# Successive mutations of a nanobody designed against a bacterial pyrophosphokinase

The target was bacterial 2-amino-4-hydroxy-6-hydroxymethyldihydropteridine pyrophosphokinase: MWTRCIIALGSNLGDKRTNLNYALDRLEETSHIRVETRSSYRETDPVGYVDQPRFLNAAALLSTRLSPVDLLGAMQKIEADMGRQRTVIWGPRTIDLDLLFYGDSVVNTLELVLPHPGIQERLFVLDPLVEIASEWIHPVYKKSVYELRQELIAWIIRHHGNRSADYADYRRL

The starting binder was a 115-residue nanobody: QVQLQESGGGLVQPGGSLRLSCAASGSPSSIGVLGWYRQPPGKQREWVATIDIFGRTSYADSVKGRFAISRDNAKNTVYLQMNDLKPEDTAVYYCNAFSSNTRSWGQGTQVTVSS

Here is the predicted structure of the unmutated complex.
Amino acid sequence: MWTRCIIALGSNLGDKRTNLNYALDRLEETSHIRVETRSSYRETDPVGYVDQPRFLNAAALLSTRLSPVDLLGAMQKIEADMGRQRTVIWGPRTIDLDLLFYGDSVVNTLELVLPHPGIQERLFVLDPLVEIASEWIHPVYKKSVYELRQELIAWIIRHHGNRSADYADYRRL
Amino acid sequence: QVQLQESGGGLVQPGGSLRLSCAASGSPSSIGVLGWYRQPPGKQREWVATIDIFGRTSYADSVKGRFAISRDNAKNTVYLQMNDLKPEDTAVYYCNAFSSNTRSWGQGTQVTVSS
Repeated sequence: MWTRCIIALGSNLGDKRTNLNYALDRLEETSHIRVETRSSYRETDPVGYVDQPRFLNAAALLSTRLSPVDLLGAMQKIEADMGRQRTVIWGPRTIDLDLLFYGDSVVNTLELVLPHPGIQERLFVLDPLVEIASEWIHPVYKKSVYELRQELIAWIIRHHGNRSADYADYRRL
Repeated sequence: QVQLQESGGGLVQPGGSLRLSCAASGSPSSIGVLGWYRQPPGKQREWVATIDIFGRTSYADSVKGRFAISRDNAKNTVYLQMNDLKPEDTAVYYCNAFSSNTRSWGQGTQVTVSS
């Protein structure tokens, strides 16, 4: 059975556009994974350690026959093959792949949390999501990704005013 | 590194209450989604509750109506108010923060519900 799912992609090391393209090509080449749609690529500022290169972010809609855990494993293999390093928790990354949604599944285990816990708090995630799947319903909050994005924007304005530095802090939560 | 410190555990009679606290510190100073997990004796760690920066909450079915999660963003602290405690609530309770694809855990605090 093919299940629609959504992933986030990010890179802030090397040729960022080539890295995102390569990761999506590797996903497309993987048995039981199909890349249905990809967002435009968007450059964003890093959060925390401002001395890092800017990120290039995207989202992609996939179809898969893999279980959520097996899909996560395939994504982690691609990250490893592309040389992702885990020694600096806030450092530069060749590629970062995150499973955001797997159909309407809700999972809360040690190895996997679905939907991804950071979705509703990250504009760099919500912006590309709205581009490719604005009406997608978050199965826990029962709101579309569009509604979640609008709520985050309103929350940022209420709590941090209009300063762009305040936006950068919340964009990486 | 985000560092988490739980407190507030202890021994309590069935039907009693406890309030757990978890203070988050380290870098970055901003903490997103916060939650509580627990590990009952001889069982795997299980999810209890989650709260986001908006204060939106989610609960495991086994604790709905008895437990309340809350947060103080100014103090980077999450709380778990546990009411009407039952022997099956006996566990080590772990605070959890999720930031930048990294799950951070505290050391745990023991809650024992025993008559």

The modelled site comprised target loops bearing Trp90, Leu110, His116, Pro117, Gln120 and Glu121, together with helical residues such as Glu151 and Trp155. Both chains are numbered sequentially, without an antibody scheme. Nothing was measured: all structures and outcomes were computed. A script chose the binder mutations, and each candidate was compared with the parent sequence, the best design up to that point.

## Gly32→Ile + Arg56→His

Gly32 in CDR1 grazed the target's Glu121 and Leu173. Arg56 in CDR2 lay against target Gln120 and Tyr141, near the like-charged Lys143, and formed a salt bridge with Glu151. Given both mutations, predicted binding dropped sharply, and no reliable pose emerged. Shorter, mostly neutral histidine probably could not maintain the bridge, although isoleucine may also have crowded CDR1.

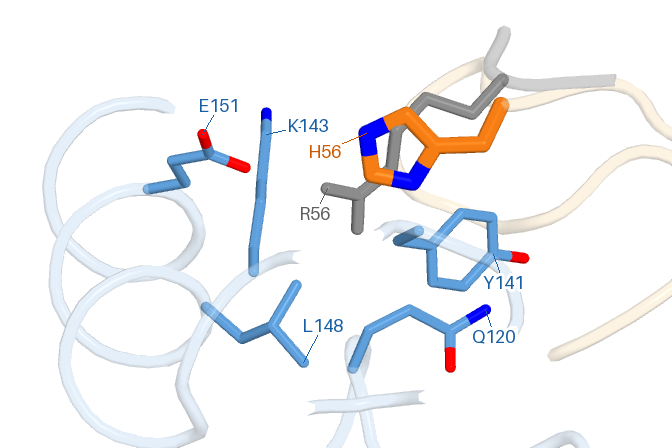
Arg56→His overlaid on the parent pose, with the old side chain gray, the new orange, and target residues, including Gln120, Tyr141 and Glu151, blue. In every panel, a dashed line is a polar contact in that particular model; the discussion ignores those that don't recur across predictions.

## Phe54→Tyr

Phe54 in CDR2 rested against target Gln120, Glu151, Leu152 and Trp155. The mutation greatly lowered predicted affinity and left the pose uncertain. The patch may have lacked room or a partner for the added hydroxyl.

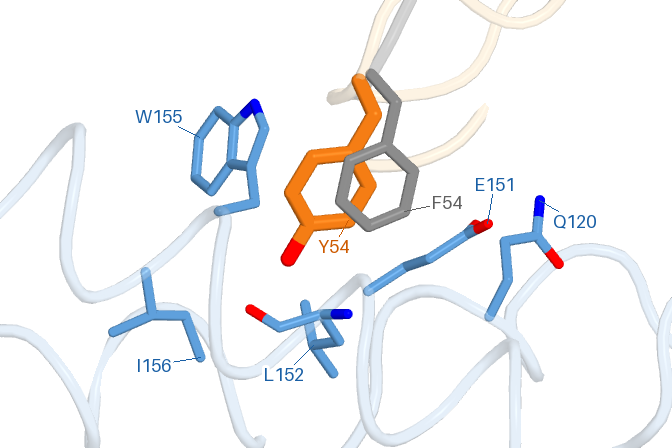
Phe54→Tyr overlaid on the parent pose beside target Glu151, Leu152 and Trp155.

## Phe54→Ile

Isoleucine was placed against the same patch. This probably left the binder holding the target more tightly, and the candidate became the parent sequence. Ile54 touched only target Glu151 and Trp155, while binder Arg56 gained a hydrogen bond to the target's Gln120 backbone and moved clear of Lys143. A compact hydrophobe apparently let its neighbour settle better.

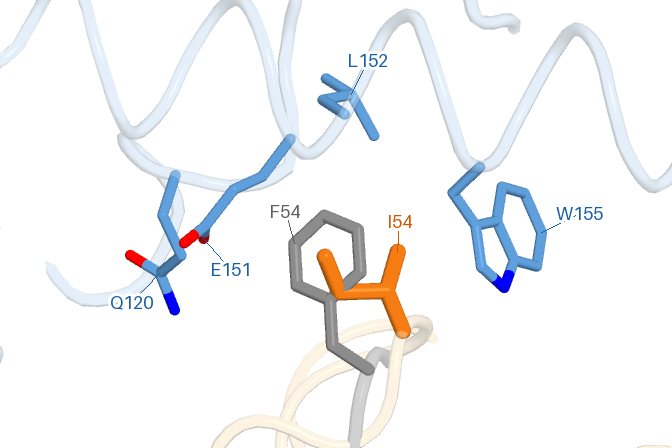
Phe54→Ile beside target Gln120, Glu151, Leu152 and Trp155.

## Ile53→Val + Ser100→Trp

Ile53 in CDR2 contacted target Glu121 and Trp155; Ser100 in CDR3 touched target Trp90 and shared a backbone hydrogen bond with Leu173. With both mutations, the modelled complex was about as stable as before, so the parent sequence stayed. Valine kept isoleucine's contacts, and in a shifted pose tryptophan reached target Asp98, His116, Phe124 and others. Broader contact brought no evident net gain.

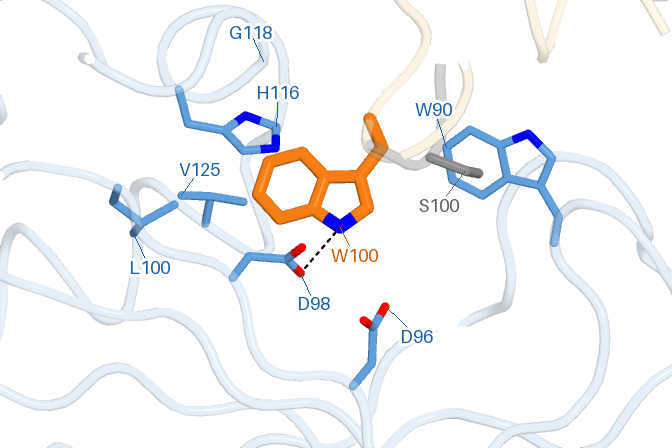
Ser100→Trp among target Trp90, Asp98 and His116.

## Ser29→Tyr + Phe98→Val + Ser100→Leu

Ser29 in CDR1 had no consistent partner, Phe98 in CDR3 lay on target His116 and Pro117, and Ser100 adjoined target Trp90. By the model's reckoning, this candidate bound more weakly than the parent sequence. In a shifted pose, tyrosine met target Gly48 and leucine reached Phe124 and Val125, but valine retained only Pro117. Losing the ring at binder position 98 may have contributed, as may the loss of Arg56's hydrogen bond.

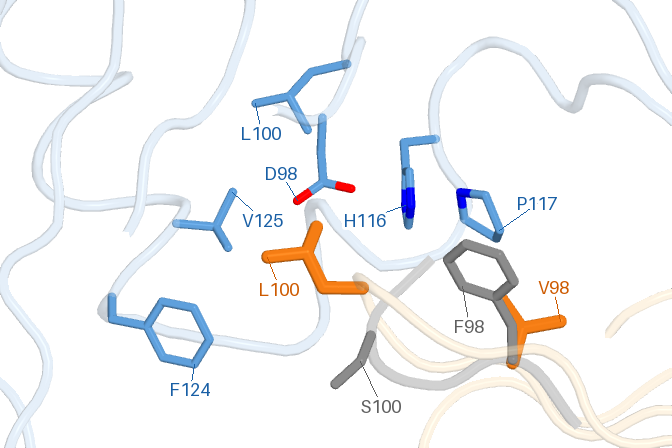
Ser100→Leu and Phe98→Val near target His116, Pro117 and Phe124, with the parent overlaid on the new pose.

## Arg103→Gly

Arg103 in CDR3 hydrogen-bonded to the backbone of target Thr109 and Leu110 and lay against the latter. Predicted binding fell steeply with glycine, and no dependable pose remained. The mutation presumably removed an anchor and loosened the loop.

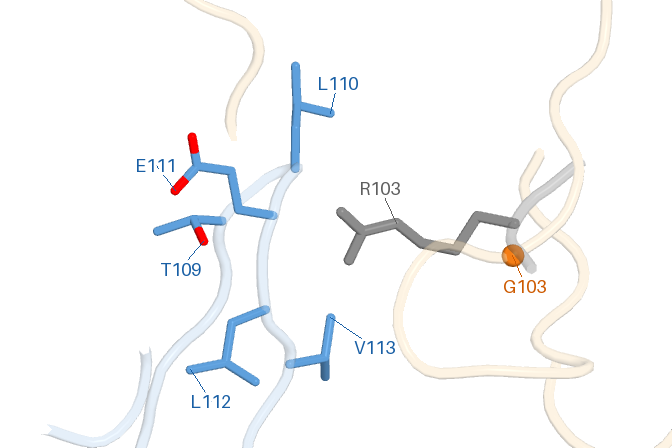
Arg103→Gly beside target Thr109 and Leu110.

## Gly32→Lys

Gly32 only brushed target Glu121. The mutation lowered predicted affinity. The binder adopted a different pose, with lysine forming a salt bridge to target Asp96 but lying near the like-charged Arg93. The original arrangement may have had little room for a large side chain here.

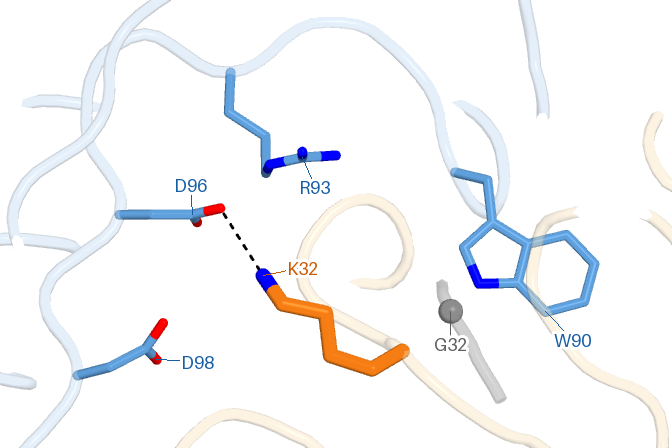
Gly32→Lys near target Trp90, Arg93 and Asp96, with the parent overlaid on the new pose.

## Thr57→Leu + Phe98→Lys

Thr57 in CDR2 skimmed target Tyr141, while Phe98 covered target His116 and Pro117. The pair probably left binding far weaker, and the model found no convincing pose. A charge replacing ring packing was a plausible cause, though it was not isolated.

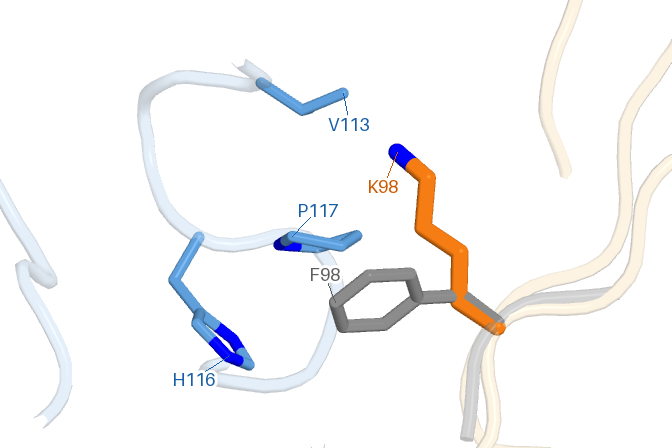
Phe98→Lys overlaid on the parent pose beside target Val113, His116 and Pro117.

## Asp52→Ser + Ser99→Pro + Arg103→Leu

Asp52 in CDR2 hydrogen-bonded to target Gln120, Ser99 in CDR3 grazed target Leu173, and Arg103 held the target's Thr109–Leu110 backbone. With all three mutations, the predicted complex was much less stable and had no settled pose. Leucine, like glycine, lacks arginine's hydrogen-bond donors, but the shorter serine or rigid proline could also have been responsible.

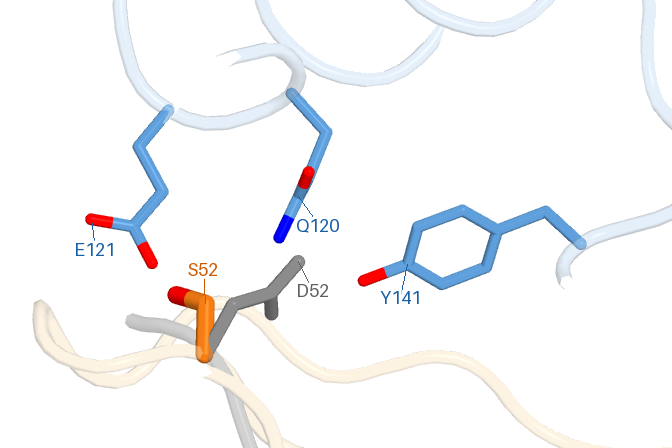
Asp52→Ser beside target Gln120, Glu121 and Tyr141.

## Ser30→Gly + Phe98→Trp

Ser30 in CDR1 lightly touched target Arg171, and Phe98 lay on target His116 and Pro117. The model judged this candidate a stronger binder, and it became the parent sequence. Tryptophan kept both partners, while glycine brushed target Tyr170. The larger ring may have covered the surface better, although glycine's flexibility could also have helped.

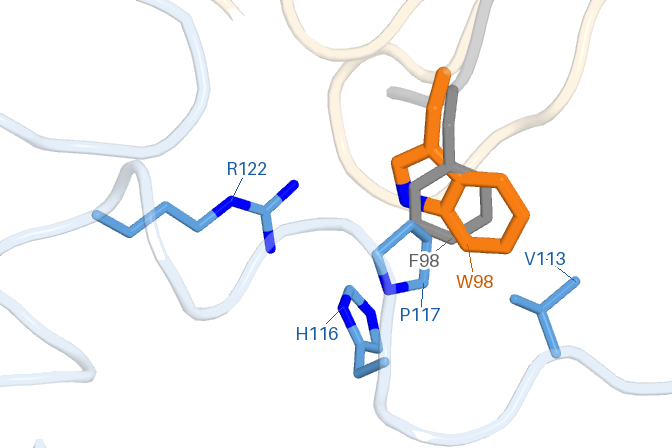
Phe98→Trp beside target Val113, His116 and Pro117.

## Arg56→Lys

Besides its salt bridge to target Glu151, Arg56 now hydrogen-bonded to the backbone of target Gln120 and Leu148. Given lysine, predicted binding dropped sharply. The bridge survived, but both hydrogen bonds vanished, the pose shifted, and binder Ile54 and Arg103 lost contacts. Charge alone seemed insufficient without arginine's branched guanidinium group.

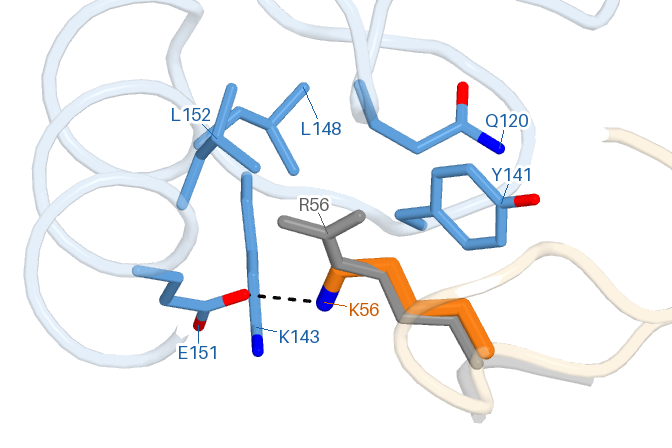
Arg56→Lys among target Gln120, Leu148 and Glu151.

## Val33→Thr + Ile53→Leu

Val33 in CDR1 lay on target Pro117, and Ile53 on target Glu121, Trp155 and Leu173; both made backbone hydrogen bonds to Glu121. The mutations raised predicted affinity and were carried forward. Threonine added hydrogen bonds to target Glu121 and the Pro117 backbone, while leucine exchanged Leu173 for Arg171. A hydroxyl on a valine-sized side chain offered a likely, though unisolated, explanation.

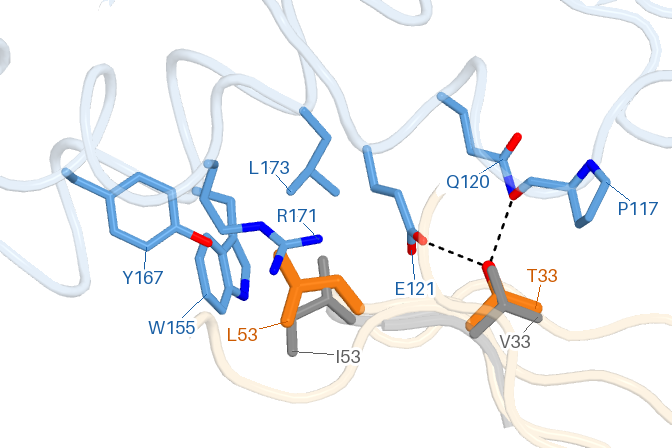
Val33→Thr and Ile53→Leu near target Pro117, Glu121 and Trp155.

## Ser29→Asp + Leu34→Met + Ser100→Gly

Ser29 now touched target Val47 and Tyr170, Leu34 in CDR1 had no persistent partner, and Ser100 lay on target Trp90. Together the mutations probably tightened binding, and all three entered the parent sequence. Aspartate met target Trp90, glycine's backbone hydrogen-bonded to Arg122, and methionine made no steady contact. Binder Leu53 regained target Leu173, while Arg56 lost Leu148. Glycine may have let CDR3 fit more closely, but individual contributions were unresolved.

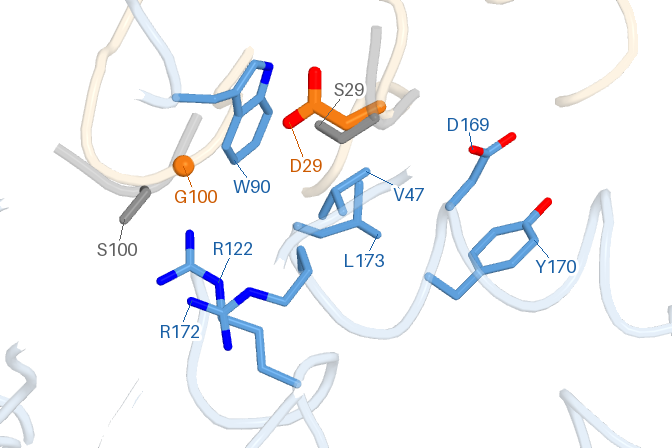
Ser29→Asp and Ser100→Gly near target Val47, Trp90 and Arg122.

## Asp29→Phe + Thr102→Asp

Asp29 lay on target Trp90, whereas Thr102 in CDR3 had no regular partner. With these mutations, the computed complex was about as stable as before, and neither was kept. Phenylalanine only grazed target Tyr49, Ala168 and Asp169, and the new aspartate found no partner, suggesting that both positions were peripheral.

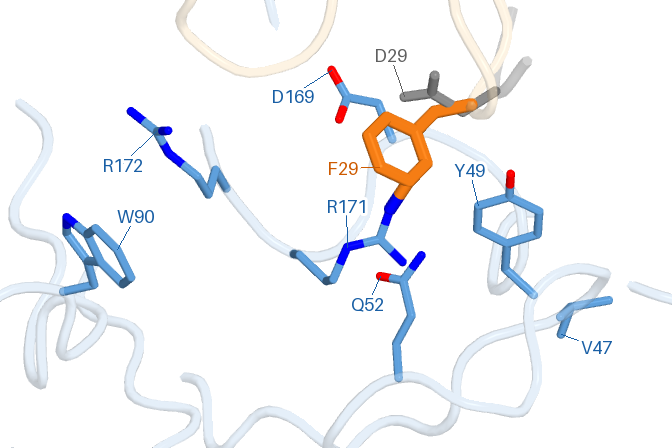
Asp29→Phe near target Tyr49, Trp90 and Asp169.

## Gly30→Phe + Asn101→Ser

Gly30 brushed target Leu173, and Asn101 in CDR3 hydrogen-bonded to target Asp98, His116 and Arg122. By the model's reckoning, this candidate roughly equalled the parent sequence, which was retained. Serine kept only the Asp98 bond, while phenylalanine lay against target Arg122, Tyr170 and Leu173. Contacts were also exchanged elsewhere, so gains may have offset losses.

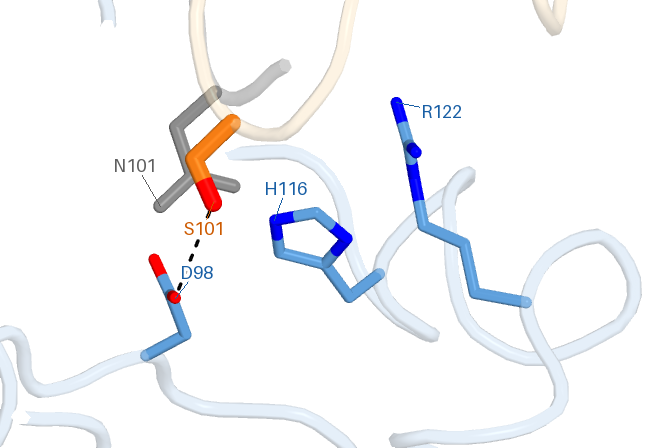
Asn101→Ser beside target Asp98, His116 and Arg122.

## The resulting design and the target's preferences

The best design carried Ser29→Asp + Ser30→Gly + Val33→Thr + Leu34→Met + Ile53→Leu + Phe54→Ile + Phe98→Trp + Ser100→Gly. It was predicted to bind far better than the starting nanobody, through a confidently modelled interface.

Its sequence was: QVQLQESGGGLVQPGGSLRLSCAASGSPDGIGTMGWYRQPPGKQREWVATIDLIGRTSYADSVKGRFAISRDNAKNTVYLQMNDLKPEDTAVYYCNAWSGNTRSWGQGTQVTVSS

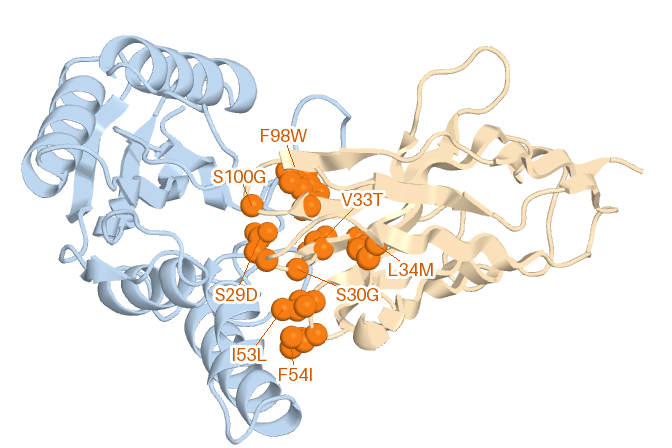
The final complex, with the target pale blue, the binder pale orange and side chains differing from the start as orange spheres.

Single mutations gave the clearest guidance. The predictions favored arginine at binder position 56, facing target Gln120 and Glu151; arginine at 103, against the target's Thr109 backbone; and a compact hydrophobe at 54, on target Trp155.

Combined mutations pointed less certainly to a large aromatic at binder position 98 and threonine at 33, both on target Pro117, with an aliphatic residue at 53 and glycine at 100. Binder Asp52 and Asn101 supplied further hydrogen bonds, while the unvaried framework residues Arg45, Trp47 and Trp105 covered target Asn108 and Leu110.

The predictions disfavored tyrosine at binder position 54, large side chains at 32, replacement of either interface arginine at 56 or 103 and, more tentatively, loss of the ring at 98. Candidates adding bulk at 29, 30 or 100 showed no net advantage.